# Antibody Fv variants against Vibrio acyl-CoA synthetase

Target, acyl-CoA synthetase from Vibrio: MKKVILLASLVMSASVFASTNTMTSHTSVYTDAYASKQQAYDAAFNLMDEMKAMNSAELKTALPIHENNVITPSVKIEDMSVSIDEFARSPGNIEYKAVLDVGYQYKFRESGNS

Starting Fv, with heavy (H:) and light (L:) chains each numbered sequentially: VH: QVQLQQSGPRLVRPSQTLSLTCAISGDSIDSFLLRWNWIRQSPSRGLEWLGYTAYLRSWVNDYAVSVKSRITVNPDTSRNQFTLQLNSVTPEDTALYYCARGTGTLGFQYWGQGTLVTVSS VL: QSALTQPASVSGSPGQSITISCTGTSSDVGDGDYVSWYQQHPDKAPKVLLYYKFRRASGVSSRFSGSKSGNTASLTISGLQAEDQADYHCSSLTSNSQRVFGGGTKLTVL

Structure prediction before any mutation:
């Protein structure tokens, strides 16, 4: 059977969601500065565990979401990754911050004329 | 360095509102991910989590099912403190009340000194 | 009724090991990653011993360790000392984002 027929069946189910849109986005969350890379990585992975501990309502509040008609149960994290920013404020004093990149997805309903 | 200092009345009459304050030093109430909790302890029910306020990008609250119709936890960023309001108290609300800082994963790492609140005529 | 079941009391002699259990439903305990343990001496606030994935809090002796099997989390205290005499509480974050506590366990060091 062709995928087109299965999509038509999903479109009939999706007609309940005809005004529903999906947004995929990402944001960055920074750790404090540390004297070692390992401390910065450890802080970032702790932050990752905190993000994983959030339910959809908490994620909706914690993540940048600009739409008003968000379907709260649809808010989910798709992926996360950690990178390190190395910097110095004075000669010989190297510090590290970690950057947690959070990829996330949510659905929202379009208002009629709003 | 983080310290939680509690204040509030120790005697409340039935049907009134129990109000307590927790002042924070060594940390900011609007720090991302930190949960500012109220917990109480009584001989009959042991430790009982009541609810929290937290700042994620705006303020969120979550409350224990057993009290959520009567409880409010409010942050005060200008004073770096948060409050408990528990409405319509009965003698069953008599307990030692604690404020505590936690997160989703860290549990309750910092506790206030406790306030024994008696609800009676 | 506490959502998590702990024994009311346990006892041991100095130098021995003891284990305190904390049992709930699968929705209360889940995979056990969000179980935390607290020590409480008389007239003191609870003090966190273990948290997320059985990590020890800063300054807590390695004599305190945690494990889980099924819906039961366990706190083990090895090399018992007189100062370990206290109440011990378990807590978990449930699947409904509720924080629940066990009924508490009084540890007596004989």
């Amino acid at each position: 059977m062709k995928k087109v027929i299965l999509l038509a069946s999903l479109v009939m189910s999706a007609s309940v969601f005809a005004s529903t849109n999906t947004m995929t986005s990402h944001t960055s969350v920074y750790t404090d500065a540390y004297a070692s890379k390992q401390q910065a990585y450890d802080a970032a992975f702790n932050l990752m565990d905190e993000m994983k501990a959030m339910n959809s309502a908490e994620l909706k509040t914690a993540l940048p979401i600009h739409e008003n008609n968000v379907i709260t149960p649809s808010v989910k994290i798709e992926d996360m990754s950690v990178s390190i920013d190395e910097f110095a404020r004075s000669p010989g004093n190297i510090e590290y911050k970690a950057v947690l990149d959070v990829g996330y997805q949510y659905k929202f309903r379009e208002s009629g004329n709003s | 360095q983080v310290q939680l200092q509690q204040s509030g009345p120790r005697l409340v009459r039935p049907s009134q509102t129990l109000s307590l304050t927790c002042a924070i030093s060594g940390d900011s109430i609007d720090s991302f991910l930190l949960r500012w909790n109220w917990i109480r302890q009584s001989p009959s029910r042991g430790l009982e989590w009541l609810g929290y306020t937290a700042y994620l990008r705006s303020w969120v609250n979550d409350y224990a099912v057993s009290v959520k119709s009567r409880i409010t936890v409010n942050p005060d960023t200008s004073r770096n403190q948060f409050t408990l309001q528990l409405n319509s108290v009965t003698p069953e609300d008599t307990a030692l009340y604690y404020c505590a800082r936690g997160t989703g994963t860290l549990g309750f790492q910092y506790w206030g000194q406790g306030t024994l609140v008696t609800v009676s005529s | 009724q506490s959502a998590l079941t702990q024994p009311a009391s346990v006892s041991g002699s100095p130098g021995q090991s003891i284990t305190i259990s904390c049992t709930g439903t699968s929705s209360d305990v889940g995979d056990g990653d969000y179980v935390s343990w607290y020590q409480q001496h008389p007239d003191k606030a609870p003090k966190v011993l273990l948290y997320y994935k059985f990590r020890r809090a800063s300054g807590v002796s390695s004599r305190f360790s945690g494990s889980k099997s099924g819906n039961t989390a366990s706190l083990t205290i090895s090399g018992l000392q007189a100062e370990d005499q206290a109440d011990y509480h378990c807590s978990s974050l449930t699947s409904n984002s509720q924080r629940v506590f066990g009924g508490g366990t009084k540890l007596t060091v004989l």

Every structure and binding outcome here comes from computation rather than experiment.

## 1. H:Leu33 and H:Gly104

With valine in place of H:Leu33 and alanine in place of H:Gly104, is binding tighter, looser or the same?

Prediction: Tighter, and this mutant becomes the working design. H:Val33 keeps leucine's contact with Glu50 and adds Leu47 (target residues carry no prefix). H:Ala104 preserves the backbone hydrogen bond to Glu50, while H:Phe32 gains Met51 and Ala62. The shorter valine may let its loop settle closer, though either mutation could be responsible.

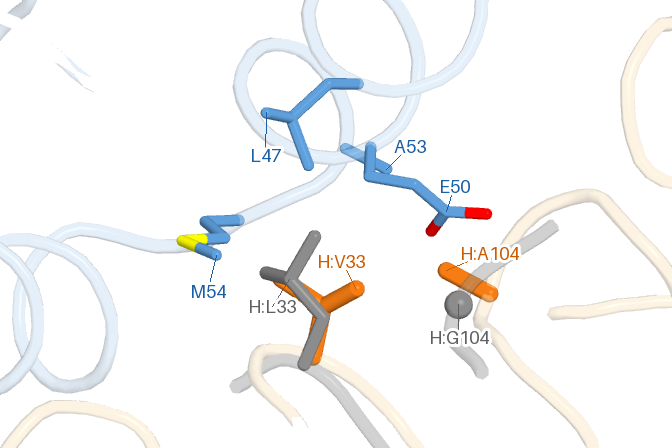
Valine at H:33 and alanine at H:104 near Leu47, Glu50, Ala53 and Met54, with old side chains gray, new ones orange and target residues blue. Only one of the repeated predictions is pictured each time, with dashes for its possible hydrogen bonds; the text counts only contacts that most of the models share.

## 2. H:Leu56 and H:Ala104

Suppose the working design has phenylalanine in place of H:Leu56 and arginine in place of H:Ala104. Is it a poorer binder?

Prediction: Yes, a poorer one, so neither mutation is kept. H:Phe56 adds Met54 to leucine's contacts with Glu58, Thr61 and Ala62. H:Arg104 reaches Ala53 and forms a salt bridge with Glu58. However, the hydrogen bonds from H:Tyr52 to Glu58 and L:Ser97 to Asn55 disappear, and H:Thr105 leaves Asp49. The larger side chains may gain contacts at their neighbors' expense.

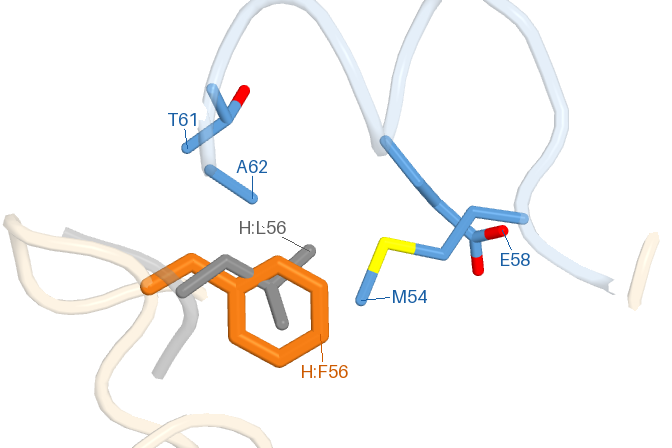
Phenylalanine at H:56 beside Met54, Glu58, Thr61 and Ala62.

## 3. H:Ser58 and L:Ser95

Is the effect on affinity of glycine in place of H:Ser58 and tyrosine in place of L:Ser95 positive, negative or null?

Prediction: Essentially null, and the working design stands. Serine and glycine alike only graze Thr61, and neither residue at L:95 holds a lasting target contact. Both positions appear peripheral, although H:Phe32 does lose Ala62.

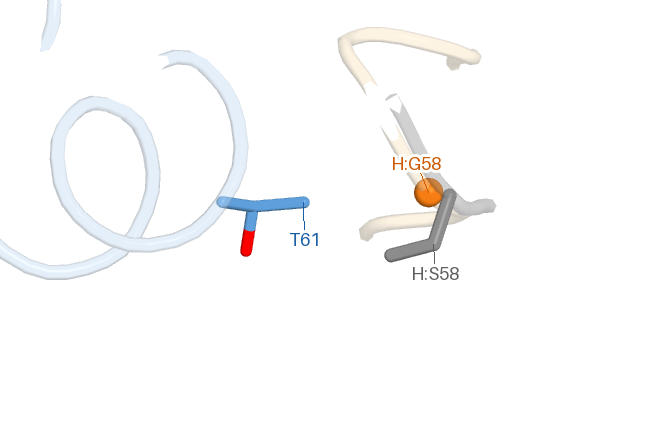
Glycine at H:58 beside Thr61.

## 4. H:Phe32, H:Arg35 and H:Ala104

Assume aspartate in place of H:Phe32, tryptophan in place of H:Arg35 and valine in place of H:Ala104. Is binding expected to drop?

Prediction: Yes, steeply, and the mutant is set aside. It cannot be placed reliably on the target, so only the old contacts offer clues. H:Phe32 lies against Val29, Leu47, Met51 and Ala62, a nonpolar patch that probably suits aspartate poorly. Tryptophan also lacks the charge for H:Arg35's salt bridge with Glu58.

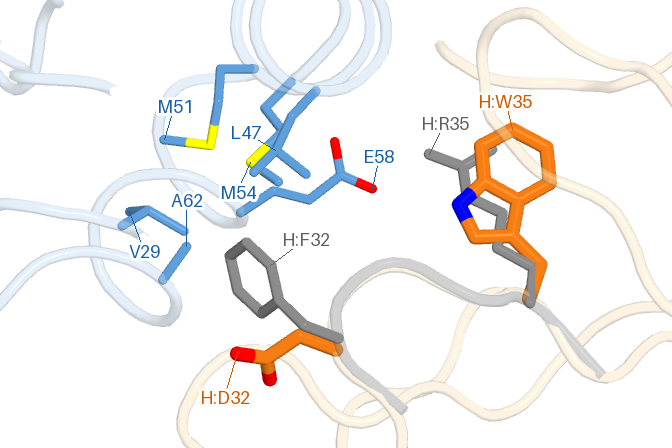
Aspartate at H:32 and tryptophan at H:35, overlaid on the working design's pose near Val29, Leu47, Met51 and Glu58.

## 5. H:Thr103 and H:Thr105

What is the verdict on arginine in place of H:Thr103 and asparagine in place of H:Thr105: tighter, looser or the same?

Prediction: Much looser, with no dependable bound structure, so the threonines stay. Both hydrogen-bond to Glu50 and rest against it, and H:Thr105 also touches Asp49. Arginine might look attractive beside these acids, but the site may need short hydroxyl-bearing side chains at just the right distance.

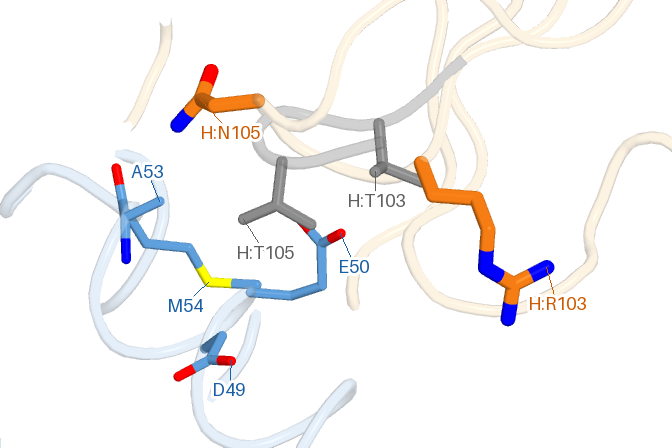
Arginine at H:103 and asparagine at H:105, overlaid on the working design's pose near Asp49, Glu50, Ala53 and Met54.

## 6. H:Phe32, H:Leu56 and H:Arg57

Suppose a mutant carries tyrosine in place of H:Phe32 and glycine in place of both H:Leu56 and H:Arg57. Does it bind more poorly?

Prediction: Yes, far more poorly, and it is dropped. Its position on the target is uncertain. The glycines remove side chains that cover Glu58 and the stretch from Thr61 to Pro64, and they may slacken the loop. Tyrosine meanwhile adds a hydroxyl where phenylalanine meets nonpolar residues.

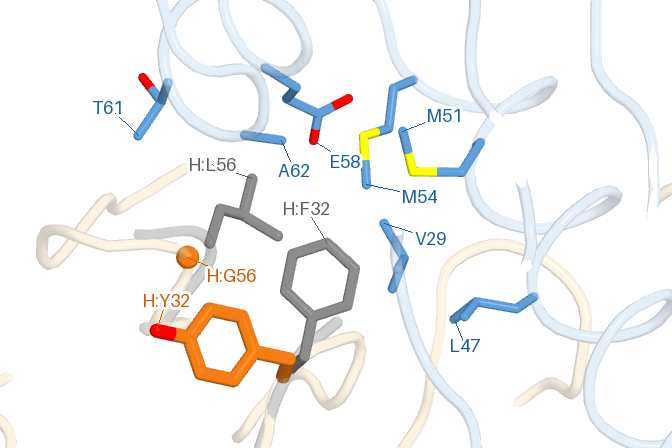
Tyrosine at H:32 and glycine at H:56, overlaid on the working design's pose near Leu47, Met51, Thr61 and Ala62.

## 7. H:Val33, H:Val60 and H:Leu106

Take threonine in place of H:Val33, leucine in place of H:Val60 and lysine in place of H:Leu106. Is the effect on affinity positive, negative or null?

Prediction: Positive, and all three enter the working design. H:Thr33 keeps Glu50 but gives up Leu47, while the longer H:Leu60 reaches Glu58 as well as Thr61. H:Lys106 only brushes Asn46 and Glu50, though its charge may suit this acidic surface. Nearby, H:Leu56 gains Met54 and H:Arg57 forms a backbone-to-backbone hydrogen bond with Thr61. Together these gains seem to outweigh H:Asp62 approaching the similarly charged Glu58.

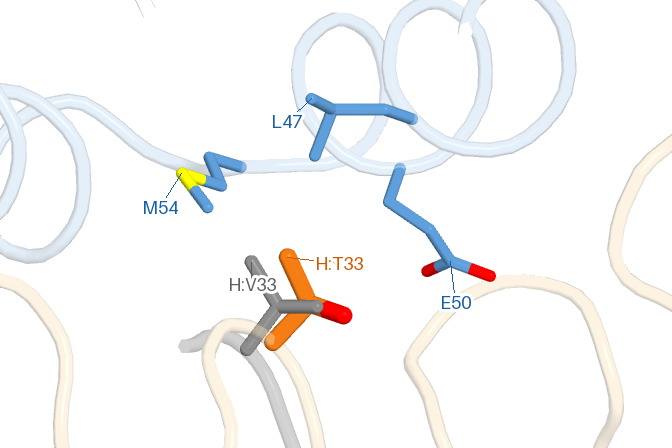
Threonine at H:33 beside Leu47, Glu50 and Met54.

## 8. H:Thr33 and H:Leu56

Assume tyrosine in place of H:Thr33 and alanine in place of H:Leu56. Does modelled binding fall?

Prediction: Yes, sharply, so neither is adopted. H:Tyr33 trades Glu50 for Leu47 and Met54, and its neighbor H:Phe32 loses Met51. H:Ala56 retains only Ala62, giving up Met54, Glu58 and Thr61. One position is plausibly overfilled and the other underfilled.

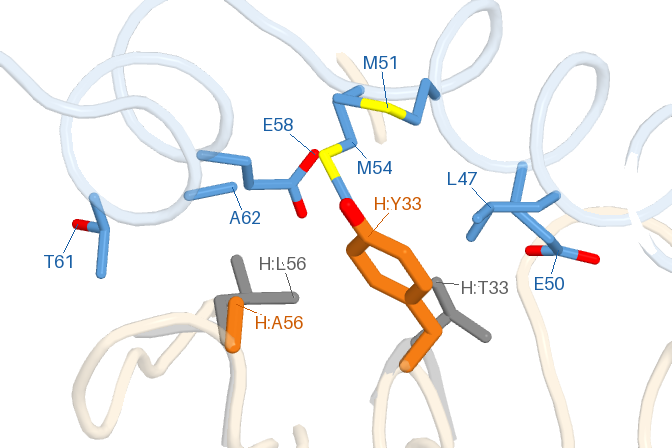
Tyrosine at H:33 and alanine at H:56 with Leu47, Glu50, Met54, Glu58 and Ala62.

## 9. H:Thr33, H:Ser58 and H:Ala104

With leucine in place of H:Thr33 and arginine in place of both H:Ser58 and H:Ala104, is binding tighter, looser or the same?

Prediction: Much looser, and the working design is unchanged. Each new residue gains something: H:Leu33 reaches Met54, H:Arg58 leans on Thr61, and H:Arg104 again engages Ala53 and Glu58. Yet H:Leu56 loses Met54 and Glu58, and H:Arg57 loses its backbone bond to Thr61. As in mutant 2, extra bulk appears to disturb the existing fit.

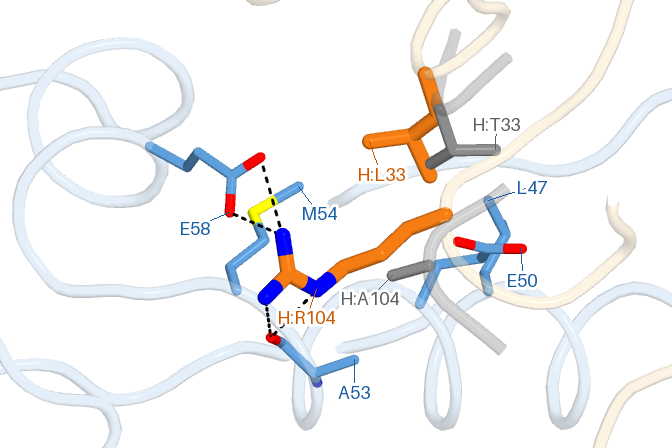
Leucine at H:33 and arginine at H:104 with Leu47, Glu50, Ala53, Met54 and Glu58.

## 10. H:Arg35, H:Thr103 and L:Arg55

Suppose there is proline in place of H:Arg35 and serine in place of both H:Thr103 and L:Arg55. Is this a poorer binder?

Prediction: Yes, a far poorer one, and it is discarded. No trustworthy complex emerges. The mutations remove the arginines that pair with Glu58 and Asp49, along with a threonine methyl group beside Glu50. Proline may also distort the backbone, and these effects cannot be separated.

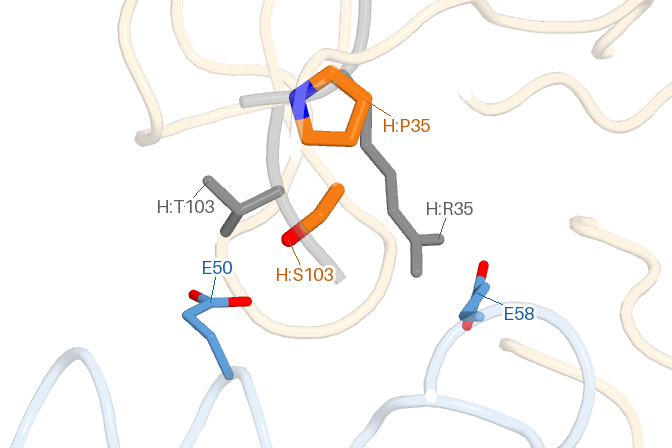
Proline at H:35 and serine at H:103, overlaid on the working design's pose near Glu50 and Glu58.

## 11. H:Arg57 and L:Tyr34

Do threonine in place of H:Arg57 and tryptophan in place of L:Tyr34 have a positive, negative or null effect on affinity?

Prediction: Strongly negative, so both are left behind. H:Arg57 stretches along Ala62, Leu63 and Pro64 and hydrogen-bonds to the target backbone, whereas threonine reaches only Ala62. H:Phe32 also loses Met51 and Ala62. L:Trp34 touches Ala53 as tyrosine does, which suggests, without proving, that losing arginine matters more.

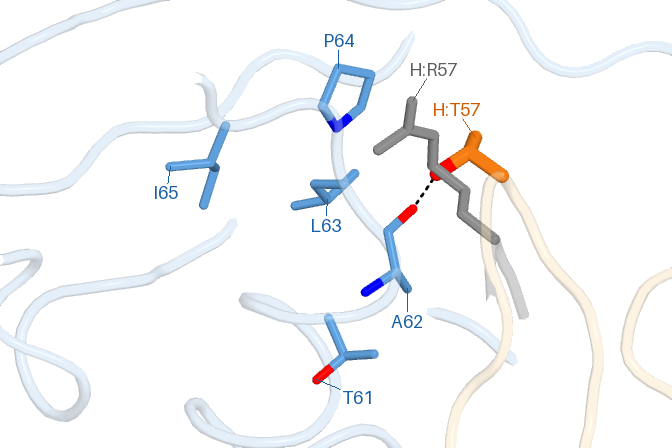
Threonine at H:57 beside Thr61, Ala62, Leu63 and Pro64.

## 12. H:Ser31, L:Phe54 and L:Arg99

Assume lysine in place of H:Ser31, asparagine in place of L:Phe54 and tryptophan in place of L:Arg99. Is binding expected to drop?

Prediction: No, it stays about level, and the mutant is not carried forward. H:Lys31 forms a salt bridge with the target's Asp32, where serine has no stable partner, and H:Lys106 bonds to Asn46. Neither light-chain position engages the target steadily, before or after. Losses may offset the gains: H:Leu56 leaves Met54, H:Leu60 leaves Thr61, and L:Tyr52 loses a hydrogen bond to Asp49.

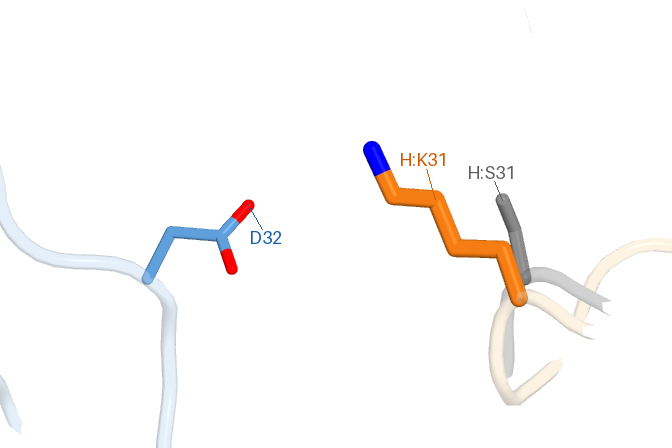
Lysine at H:31 beside the target's Asp32.

## 13. H:Phe32, H:Ser58 and H:Lys106

What is the verdict on isoleucine in place of H:Phe32, asparagine in place of H:Ser58 and threonine in place of H:Lys106: tighter, looser or the same?

Prediction: Much looser, so none is kept. Isoleucine merely skims Tyr30 and Leu47, apparently unable to cover the nonpolar patch as the ring does. H:Asn58 bonds to Thr61's backbone, while H:Thr106 makes no lasting contact. The binder shifts, picking up some contacts but pulling H:Leu56 off Glu58 and Thr61.

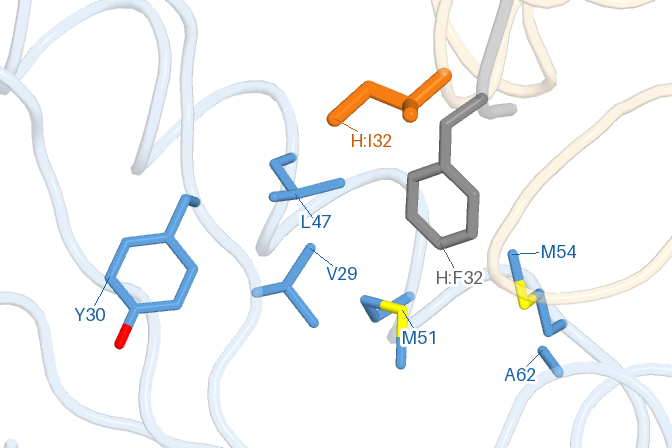
Isoleucine at H:32 with Val29, Tyr30, Leu47 and Met51.

## 14. H:Thr33, H:Leu34 and H:Leu60

Suppose a mutant has valine in place of H:Thr33, isoleucine in place of H:Leu34 and phenylalanine in place of H:Leu60. Is it a poorer binder?

Prediction: No, a better one, and it becomes the working design. Valine swaps threonine's hydroxyl for a methyl and adds the nonpolar Leu47 and Met54. The broader H:Phe60 covers Ala57 as well as Glu58 and Thr61, while H:34 remains off the interface. H:Leu56 loses Met54 but gains a backbone bond to Ala62 as H:Arg57 loses its own to Thr61. H:Asp62 no longer sits close to Glu58, so better packing and less repulsion may both contribute.

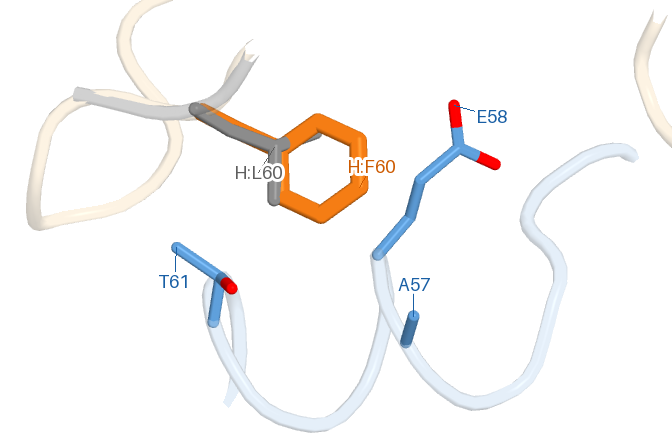
Phenylalanine at H:60 beside Ala57, Glu58 and Thr61.

## 15. H:Tyr52 and L:Arg55

Is the effect on affinity of histidine in place of H:Tyr52 and glutamate in place of L:Arg55 positive, negative or null?

Prediction: About null, and the working design stands. Tyrosine's hydrogen bond to Glu58 and arginine's salt bridge with Asp49 both vanish. H:Phe32 trades Met51 for Val4, H:Arg57 gains Leu6, and H:Val33 loses Met54. The contacts do not clearly explain this tolerance.

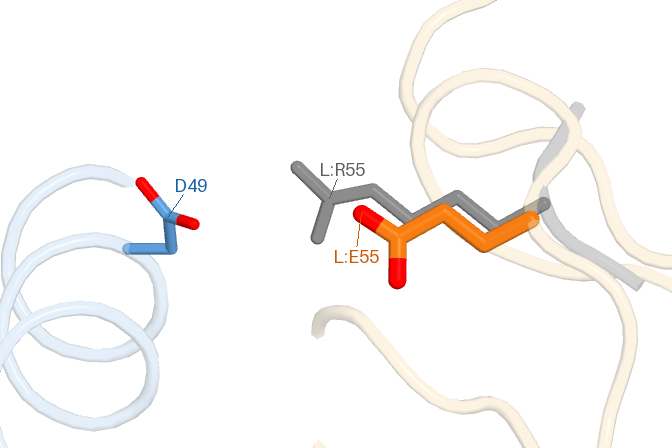
Glutamate at L:55 with Asp49.

## 16. H:Arg57 and H:Phe60

Assume glutamate in place of H:Arg57 and isoleucine in place of H:Phe60. Does computed binding drop?

Prediction: Yes, it drops, and neither mutation is retained. H:Glu57 keeps Ala62 but loses Leu63 and Pro64, and H:Ile60 holds only Thr61. H:Leu56 regains Met54 but loses its backbone bond, and H:Phe32 leaves Val29. The smaller side chains probably cover too little of this surface.

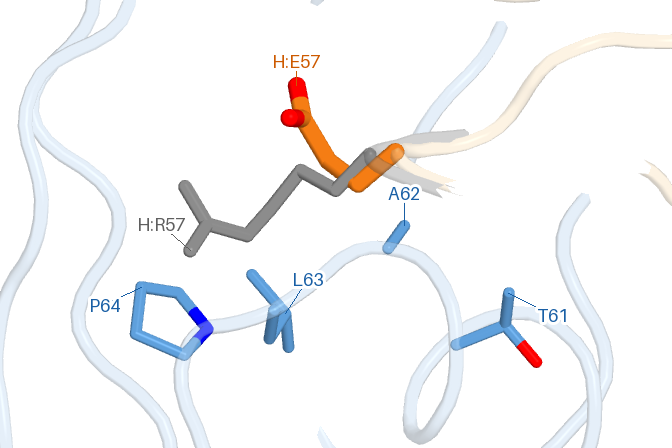
Glutamate at H:57 with Thr61, Ala62, Leu63 and Pro64.

## What the target wants from a binder

Mutant 14 is the best design overall, predicted to bind far better than the start. It carries H:Val33, H:Ile34, H:Phe60, H:Ala104 and H:Lys106.

Its sequence: VH: QVQLQQSGPRLVRPSQTLSLTCAISGDSIDSFVIRWNWIRQSPSRGLEWLGYTAYLRSWFNDYAVSVKSRITVNPDTSRNQFTLQLNSVTPEDTALYYCARGTATKGFQYWGQGTLVTVSS VL: QSALTQPASVSGSPGQSITISCTGTSSDVGDGDYVSWYQQHPDKAPKVLLYYKFRRASGVSSRFSGSKSGNTASLTISGLQAEDQADYHCSSLTSNSQRVFGGGTKLTVL

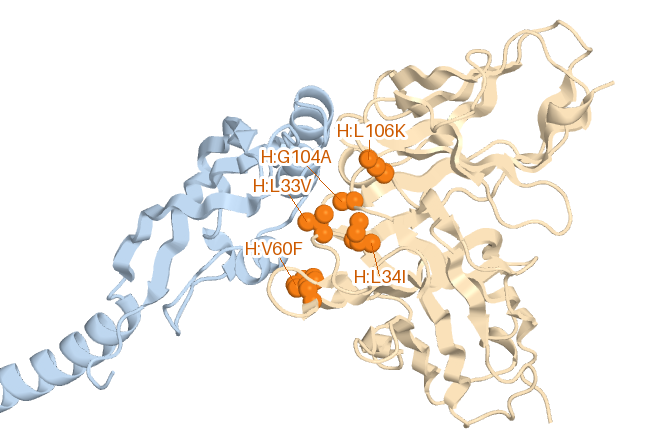
The final complex, with the target pale blue, the binder pale orange and side chains that differ from the start as orange spheres.

Every mutant combines mutations, so preferences at single positions are inferences. On this mostly helical site, the predictions favor phenylalanine at H:32 against Val29, Leu47 and Met51, beside a small branched valine or threonine at H:33. They favor leucine at H:56, a long arginine at H:57 and a large nonpolar residue at H:60 along the surface from Ala57 to Pro64. For the target's acids, they favor H:Arg35 opposite Glu58, and threonines at H:103 and H:105 flanking a small H:104 to hydrogen-bond with Glu50.

H:Tyr52 and L:Arg55 appear more negotiable. The predictions disfavor bulk at H:33 or H:104, even when it adds contacts, as well as shortening H:56 or H:57 and replacing H:Phe32, H:Arg35 or the threonine pair.